Biochemist: A tryptophan stands out on one helix of this site, among methionines and a phenylalanine. The target is a response regulator from Gammaproteobacteria, paired with a 63-residue minibinder.

The target's sequence: MRHAATPAHWRQQCVLVVEDHCVFRAMMGWQLDKLGLSHHLVENGSSAMAAIACRRFDLVISDCQMPVMDGYSLARAIRQREQDLGCERVPIIALTGNLVHDDPQRCRDAGMDAWLLKPLALEPLRDMLMRWLPGERVALPSRSPGVSAPGWPTRASLVELFGSPQVVDQMLRSLLTEALLDTQALTHARNALDARLTAERLHRLVGSLAFLGGAGLESRGSALISEVRTHGVAFNQQKLEVFQRDLAAYLDYLREL

The starting binder: SSIFDRLLDMLDREIAELQARLRDNPGMSAEERKRIEYELRRDQIARRWVEIMRAEAEAEQAQ

Structure prediction before any mutation:
């Protein structure tokens, strides 16, 4: 597959990436290199503020959860600096592995403009940067991501949330692949009556589904983690069986989107 | 082996170490357990990200 040609003016622009996990930082650098964008990688909010003081950046991508100065504190500091100096608003994109914890309203309240979910494929990153890098800045959508409240997502709601049918397709393919593997591992852990491994596989499944909605499944999975840790697998076998049945139905639904 | 394979090997070792700490320390405080579970979740996400990048790189080279 070939990536679409990137805009020529990107060669004159620079992206600041703030991420304390070394592999996440390396993957972002690799992806930005593939897109032909200059970038500066820093490990925390304090280093980000120092970098901003030394040069102009056209967009900031920041992890939400970081030690010392988290992404929310960083976003607030950037917005305060812009107000104090009379500078134009820089786009700030949140990077998160858990949209339930790093919900869009919390991010928006801190001054972030958009969201990217980890793990991240190249084309969703390209689409987000096309939308937010200078030349044309799209206003932050007034709609919250609606995946947690009204039940199961529709294709339209996912496209609206992630901005691209191609991003949704890639995300769904990745989710379905990982969920199949995690479901098989969960079945094996249940059969072994291994409470620790059962809870670990449930935790992976809940995390993998968190950003898509299906709140009933996420909530039930979280409760089962607690039940399995407290009372073991045998006590919870019927609940686990019903959960996996309902998860399979949800995965089948997602496969048809 | 490629850079992606070496990163996956490193992450698999780190994941196994974190899983062993959770398994082998039942007296661990709730706060320490939560910290280890958080780091484990991050390494698991990192592993999936590296796999995606490897697959994209392989698809591009097949062009």
């Amino acid at each position: 597959m070939r990536h679409a040609a990137t805009p020529a003016h990107w060669r004159q622009q620079c992206v600041l990436v703030v991420e304390d996990h070394c592999v996440f930082r390396a993957m972002m650098g690799w992806q930005l290199d593939k897109l032909g964008l200059s970038h500066h990688l820093v490990e925390n909010g304090s280093s980000a503020m120092a970098a901003i003081a030394c040069r102009r950046f056209d967009l900031v991508i920041s992890d939400c959860q970081m030690p010392v100065m988290d992404g929310y504190s960083l976003a607030r500091a950037i917005r305060q600096r812009e107000q104090d100096l009379g500078c134009e608003r820089v786009p700030i994109i949140a990077l998160t592995g858990n949209l339930v914890h790093d919900d869009p309203q919390r991010c928006r309240d801190a001054g972030m403009d958009a969201w990217l979910l980890k793990p991240l494929a190249l084309e969703p990153l390209r689409d987000m940067l096309m939308r937010w890098l200078p030349g044309e800045r799209v206003a932050l959508p007034s709609r919250s991501p609606g995946v947690s409240a009204p039940g199961w997502p529709t294709r339209a709601s996912l496209v609206e949330l992630f901005g691209s049918p191609q991003v949704v397709d890639q995300m769904l393919r990745s989710l379905l692949t990982e969920a199949l593997l995690d479901t098989q591992a969960l079945t094996h852990a249940r059969n072994a009556l291994d409470a620790r491994l059962t809870a670990e596989r449930l935790h992976r499944l809940v995390g993998s589904l968190a950003f898509l909605g299906g709140a009933g499944l996420e909530s039930r999975g979280s409760a089962l983690i607690s039940e399995v840790r407290t009372h073991g697998v045998a006590f919870n076998q019927q609940k686990l069986e019903v959960f996996q049945r309902d998860l399979a139905a949800y995965l089948d639904y997602l496969r048809e989107l | 082996s490629s850079i992606f394979d070496r990163l996956l090997d490193m992450l698999d070792r780190e994941i196994a170490e974190l899983q062993a700490r959770l398994r082998d320390n039942p007296g661990m405080s709730a706060e320490e357990r939560k910290r280890i579970e958080y780091e484990l979740r991050r390494d698991q996400i990192a592993r999936r990200w590296v796999e995606i990048m490897r697959a994209e790189a392989e698809a591009e080279q097949a062009q």

How do they meet?

Structural biologist: That tryptophan is the target's W30. The binder's second helix runs from an acidic cluster on the target, across F24 and M27, toward W30, while its first helix adds nonpolar contacts. All structures and binding changes here are computed, not measured.

Biochemist: Each candidate is compared with the parent, the best design so far. Is Q63→R likely to strengthen binding?

Structural biologist: No, it is predicted to be about neutral. The binder's terminal glutamine rests against the target's M1 and R2, whereas arginine finds no lasting partner. Those contacts seem dispensable.

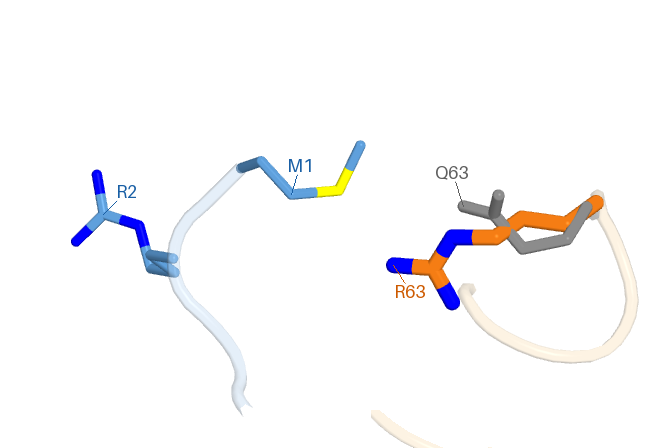
Q63→R beside the target's M1 and R2, with the old side chain gray, the new one orange and target residues blue. Throughout, dashed lines are the polar contacts of just the one model drawn; a bond that most other predictions lack is treated as absent in the text.

Biochemist: How would you describe the impact of R41→Y?

Structural biologist: Negligible, in the prediction. On the second helix, arginine only grazes the target's G97, while tyrosine hydrogen-bonds to its backbone. The binder's Q63 also leaves the target's M1, and the parent stays.

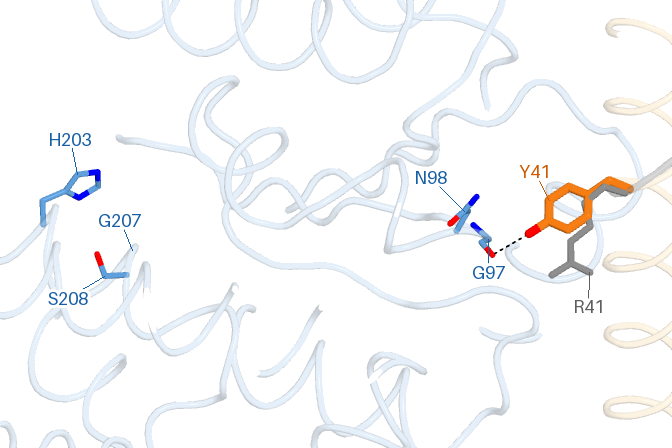
R41→Y with the target's G97, N98, H203, G207 and S208.

Biochemist: Is I45→M favourable or unfavourable?

Structural biologist: Unfavourable, as modelled. Both side chains lie against the target's F24, K118 and P119, but the binder's W49 loses its packing with the target's Q31. The stiffer, branched isoleucine may fit this surface better.

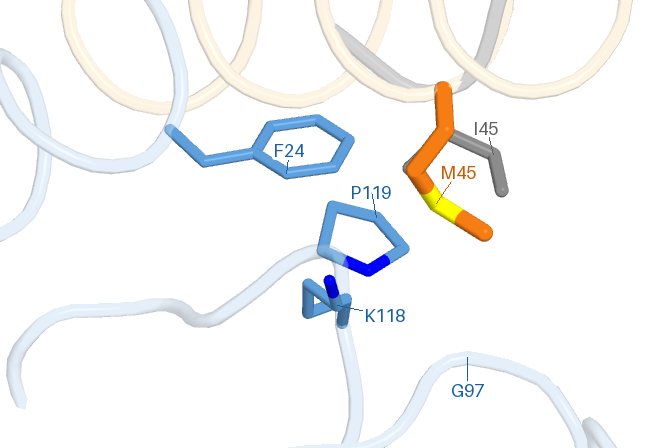
I45→M near the target's F24, K118 and P119, with the old binder overlaid on the new pose.

Biochemist: Is R48→M likely to improve binding?

Structural biologist: No, little change is expected. Methionine meets the target's P119 as arginine does, so that contact apparently needs no charge. The binder's R42 loses its salt bridge to the target's D63 without evident cost.

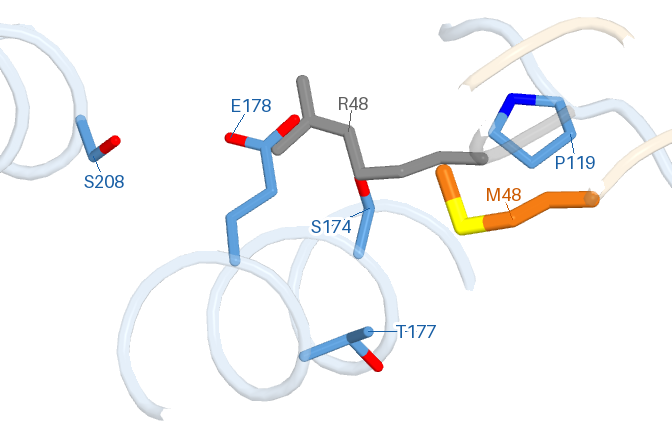
R48→M with the target's P119, S174, T177, E178 and S208.

Biochemist: What impact does E60→D have?

Structural biologist: Its computed effect is negligible. The shorter acid keeps the salt bridge to the target's K34. The binder's F4 also reaches the target's M27, but the starting design remains the parent.

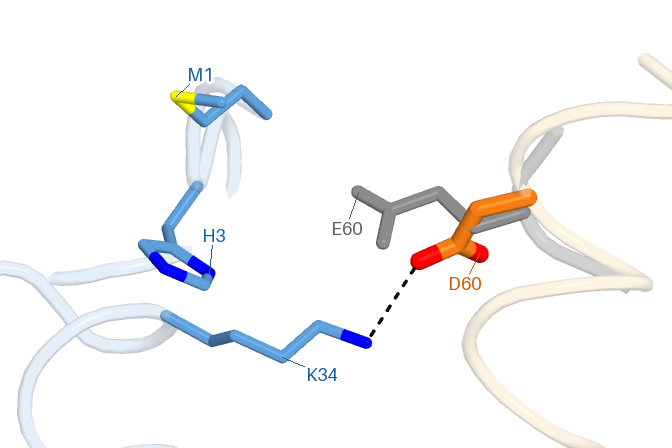
E60→D beside the target's M1, H3 and K34.

Biochemist: Would you call E56→W favourable or unfavourable?

Structural biologist: Favourable, by prediction, and this candidate becomes the parent. Glutamate, late in the second helix, hydrogen-bonds to the backbone of the target's L122. Tryptophan trades that bond for packing against the target's W30, K34 and L122, and its broad ring plausibly buries more nonpolar surface. Elsewhere, the binder's F4 and A57 gain packing with the target's M27 and W30 respectively, while its I45 and W49 lose theirs with the target's P119 and Q31.

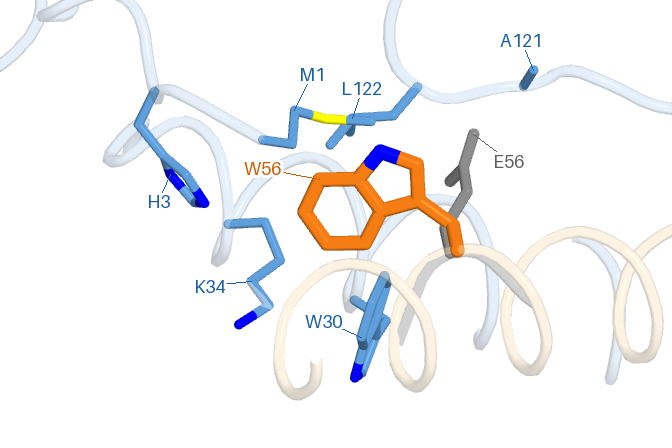
E56→W among the target's W30, K34, A121 and L122.

Biochemist: On that parent, is V50→S likely to strengthen binding?

Structural biologist: No, it is predicted to weaken it greatly. Valine sits against the target's M27, while small, polar serine only brushes that residue and neighbouring V23. The binder shifts, its W49 losing a hydrogen bond to the target's Q31 and its I52 leaving the target's A121. Valine probably helps seat the helix.

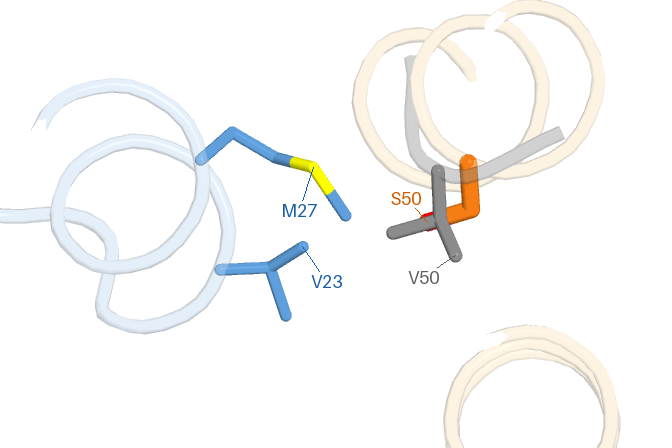
V50→S opposite the target's V23 and M27.

Biochemist: How would you describe the effect of R42→F?

Structural biologist: Strongly negative, as computed. Arginine forms salt bridges with the target's E19, D20 and D63 and leans on its H21 and F24, despite the like charge of the target's K118 nearby. The candidate cannot be placed reliably, so its contacts are unknown, but a neutral ring presumably cannot satisfy those acids.

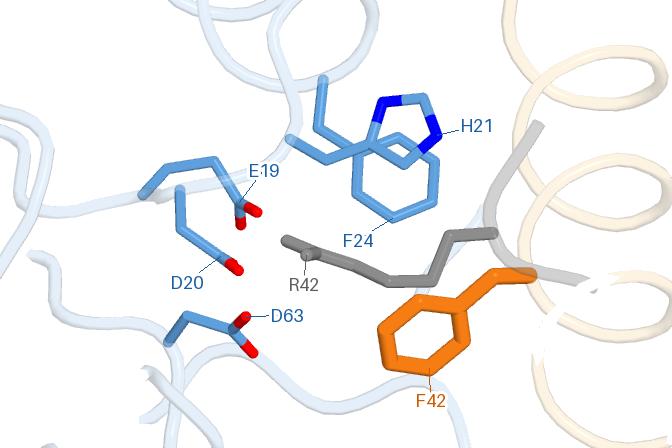
R42→F with the target's E19, D20, H21, F24 and D63.

Biochemist: Tell me whether W49→I is favourable or unfavourable.

Structural biologist: Highly unfavourable in the prediction. Tryptophan spans the target's helical F24, M27 and M28 and its loop residues K118, P119 and L120, hydrogen-bonding to the target's Q31 and L120 backbone. No dependable pose emerges with isoleucine, which probably lacks the reach and has no side-chain hydrogen-bond donor.

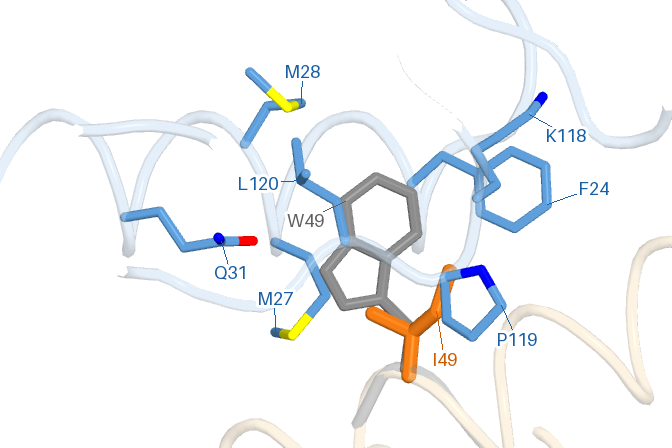
W49→I overlaid on the earlier design's pose, amid the target's F24, M27, M28, Q31 and K118 to L120.

Biochemist: Should F4→E strengthen binding?

Structural biologist: No, much weaker binding is expected. From the first helix, phenylalanine covers the target's M27 and W30, while glutamate holds on to nothing. The binder's I52, M53 and A57 also lose the target's A121, Q31 and W30 respectively. A new salt bridge from the binder's R48 to the target's E178 apparently cannot replace that packing.

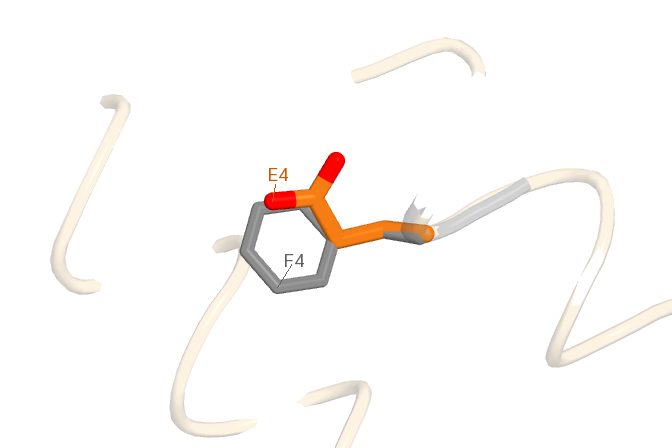
F4→E with the old binder overlaid on the new pose and no target residue near enough to draw.

Biochemist: What is the impact of I52→M?

Structural biologist: Positive, as modelled, so it joins E56→W in the parent. Both side chains touch the target's P119 and A121, and the binder's R48 lets go of that proline. Flexible methionine may settle better against the loop, though the contacts alone do not explain the gain.

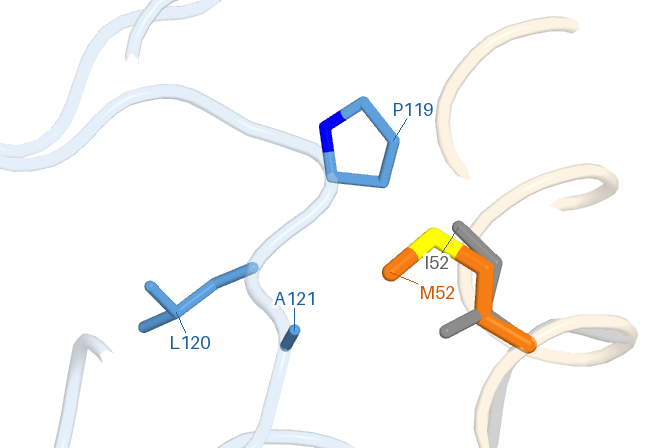
I52→M beside the target's P119, L120 and A121.

Biochemist: Is Q19→E favourable or unfavourable?

Structural biologist: Neither; the prediction looks neutral. This first-helix position has no persistent contact with the target as either amide or acid, so the added charge probably has little to act on.

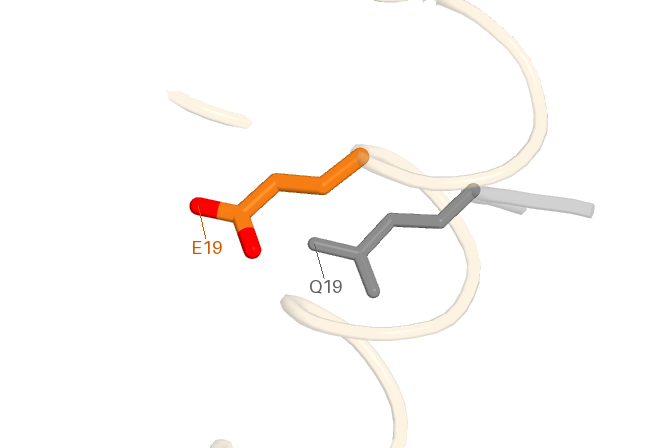
Q19→E, with no target residue close enough to show.

Biochemist: Is Q63→M likely to tighten binding?

Structural biologist: No, computed binding is about the same. The parent's glutamine touches the target's R2, and methionine gives that up without a replacement. Again the binder's tip seems to matter little.

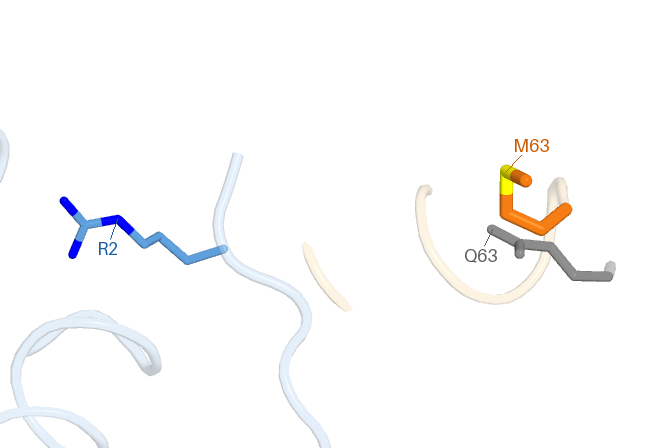
Q63→M near the target's R2.

Biochemist: How would you describe the impact of A46→I?

Structural biologist: Severely negative, by prediction. Alanine nestles against the target's V23 and F24. Isoleucine also reaches the target's H21, but the binder moves, bringing its L7 onto the target's V23, A26 and M27. The binder's R42 loses its salt bridges to the target's E19 and D63 and its packing with F24. The extra bulk seems to push that arginine out of place.

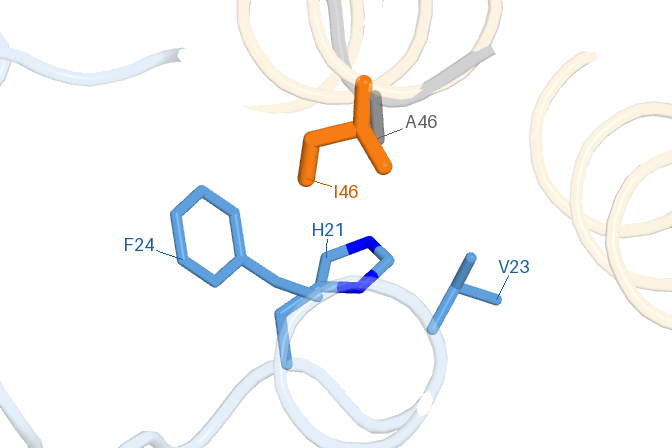
A46→I by the target's H21, V23 and F24, with the old binder overlaid on the new pose.

Biochemist: Does L11→V count as favourable or unfavourable?

Structural biologist: Neither; it is modelled as roughly neutral. Leucine reaches from the first helix to the target's V23, and the shorter valine loses that contact, which suggests it is peripheral.

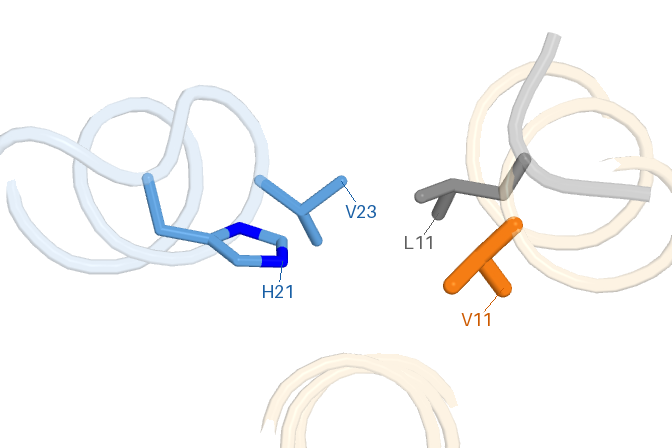
L11→V with the target's H21 and V23.

Biochemist: Is A57→Y likely to strengthen binding?

Structural biologist: No, it is expected to make little difference. Alanine already touches the target's W30, and tyrosine does likewise without gaining a partner. There seems to be room for a ring but no reward, so alanine stays.

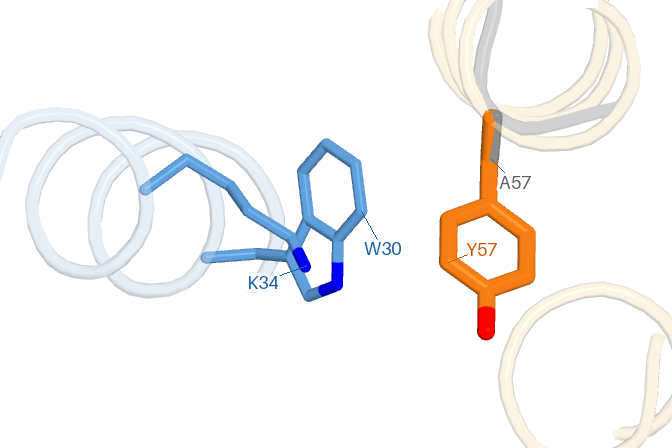
A57→Y beside the target's W30 and K34.

Biochemist: What effect does V50→W have?

Structural biologist: A strongly negative one, as predicted. Valine fits against the target's M27, whereas the tryptophan candidate has no trustworthy placement. With serine also faring badly, this position appears to need a nonpolar side chain of modest size.

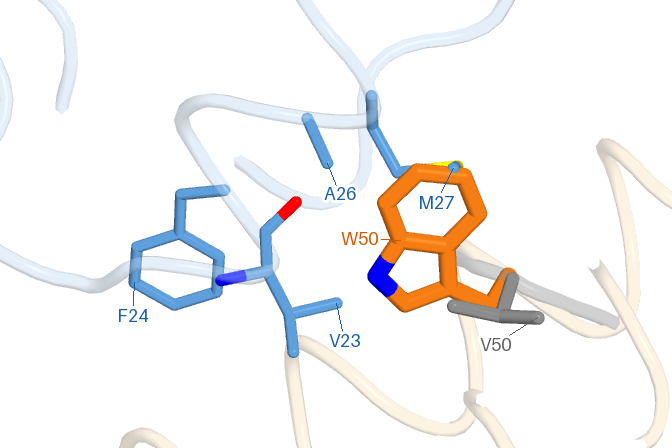
V50→W overlaid on the earlier design's pose, near the target's V23, F24, A26 and M27.

Biochemist: Which design comes out best overall?

Structural biologist: The one carrying the mutations E56→W + I52→M. It is predicted to bind far better than the start, and its interface is modelled with confidence.

Its sequence: SSIFDRLLDMLDREIAELQARLRDNPGMSAEERKRIEYELRRDQIARRWVEMMRAWAEAEQAQ

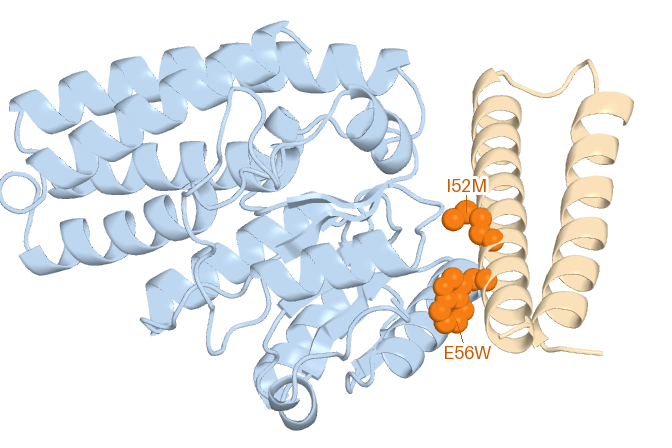
The whole final complex, target pale blue and binder pale orange, with the side chains of E56→W + I52→M as orange spheres.

Biochemist: So what does this target want from a binder?

Structural biologist: The predictions favour a helix that pairs a positive charge with a run of fitted nonpolar side chains. The binder's R42 answers the target's E19, D20 and D63, and its W49 spans the target's helix and loop with both packing and hydrogen bonds. The binder's F4 supplies a ring against the target's M27 and W30. The predicted gains come from tryptophan at binder position 56, against the target's W30, K34 and L122, and methionine at 52, against the target's P119 and A121.

Where the fit looks close, the predictions favour keeping the binder's small A46, its compact V50 and its branched I45. They argue against bulk at 46 or 50, a small polar residue at 50, an acid at 4, a smaller aliphatic residue at 49 and a neutral ring at 42. The mutations tried at binder positions 11, 19, 41, 48, 57, 60 and 63 leave predicted binding about the same, so those look like the places with most freedom.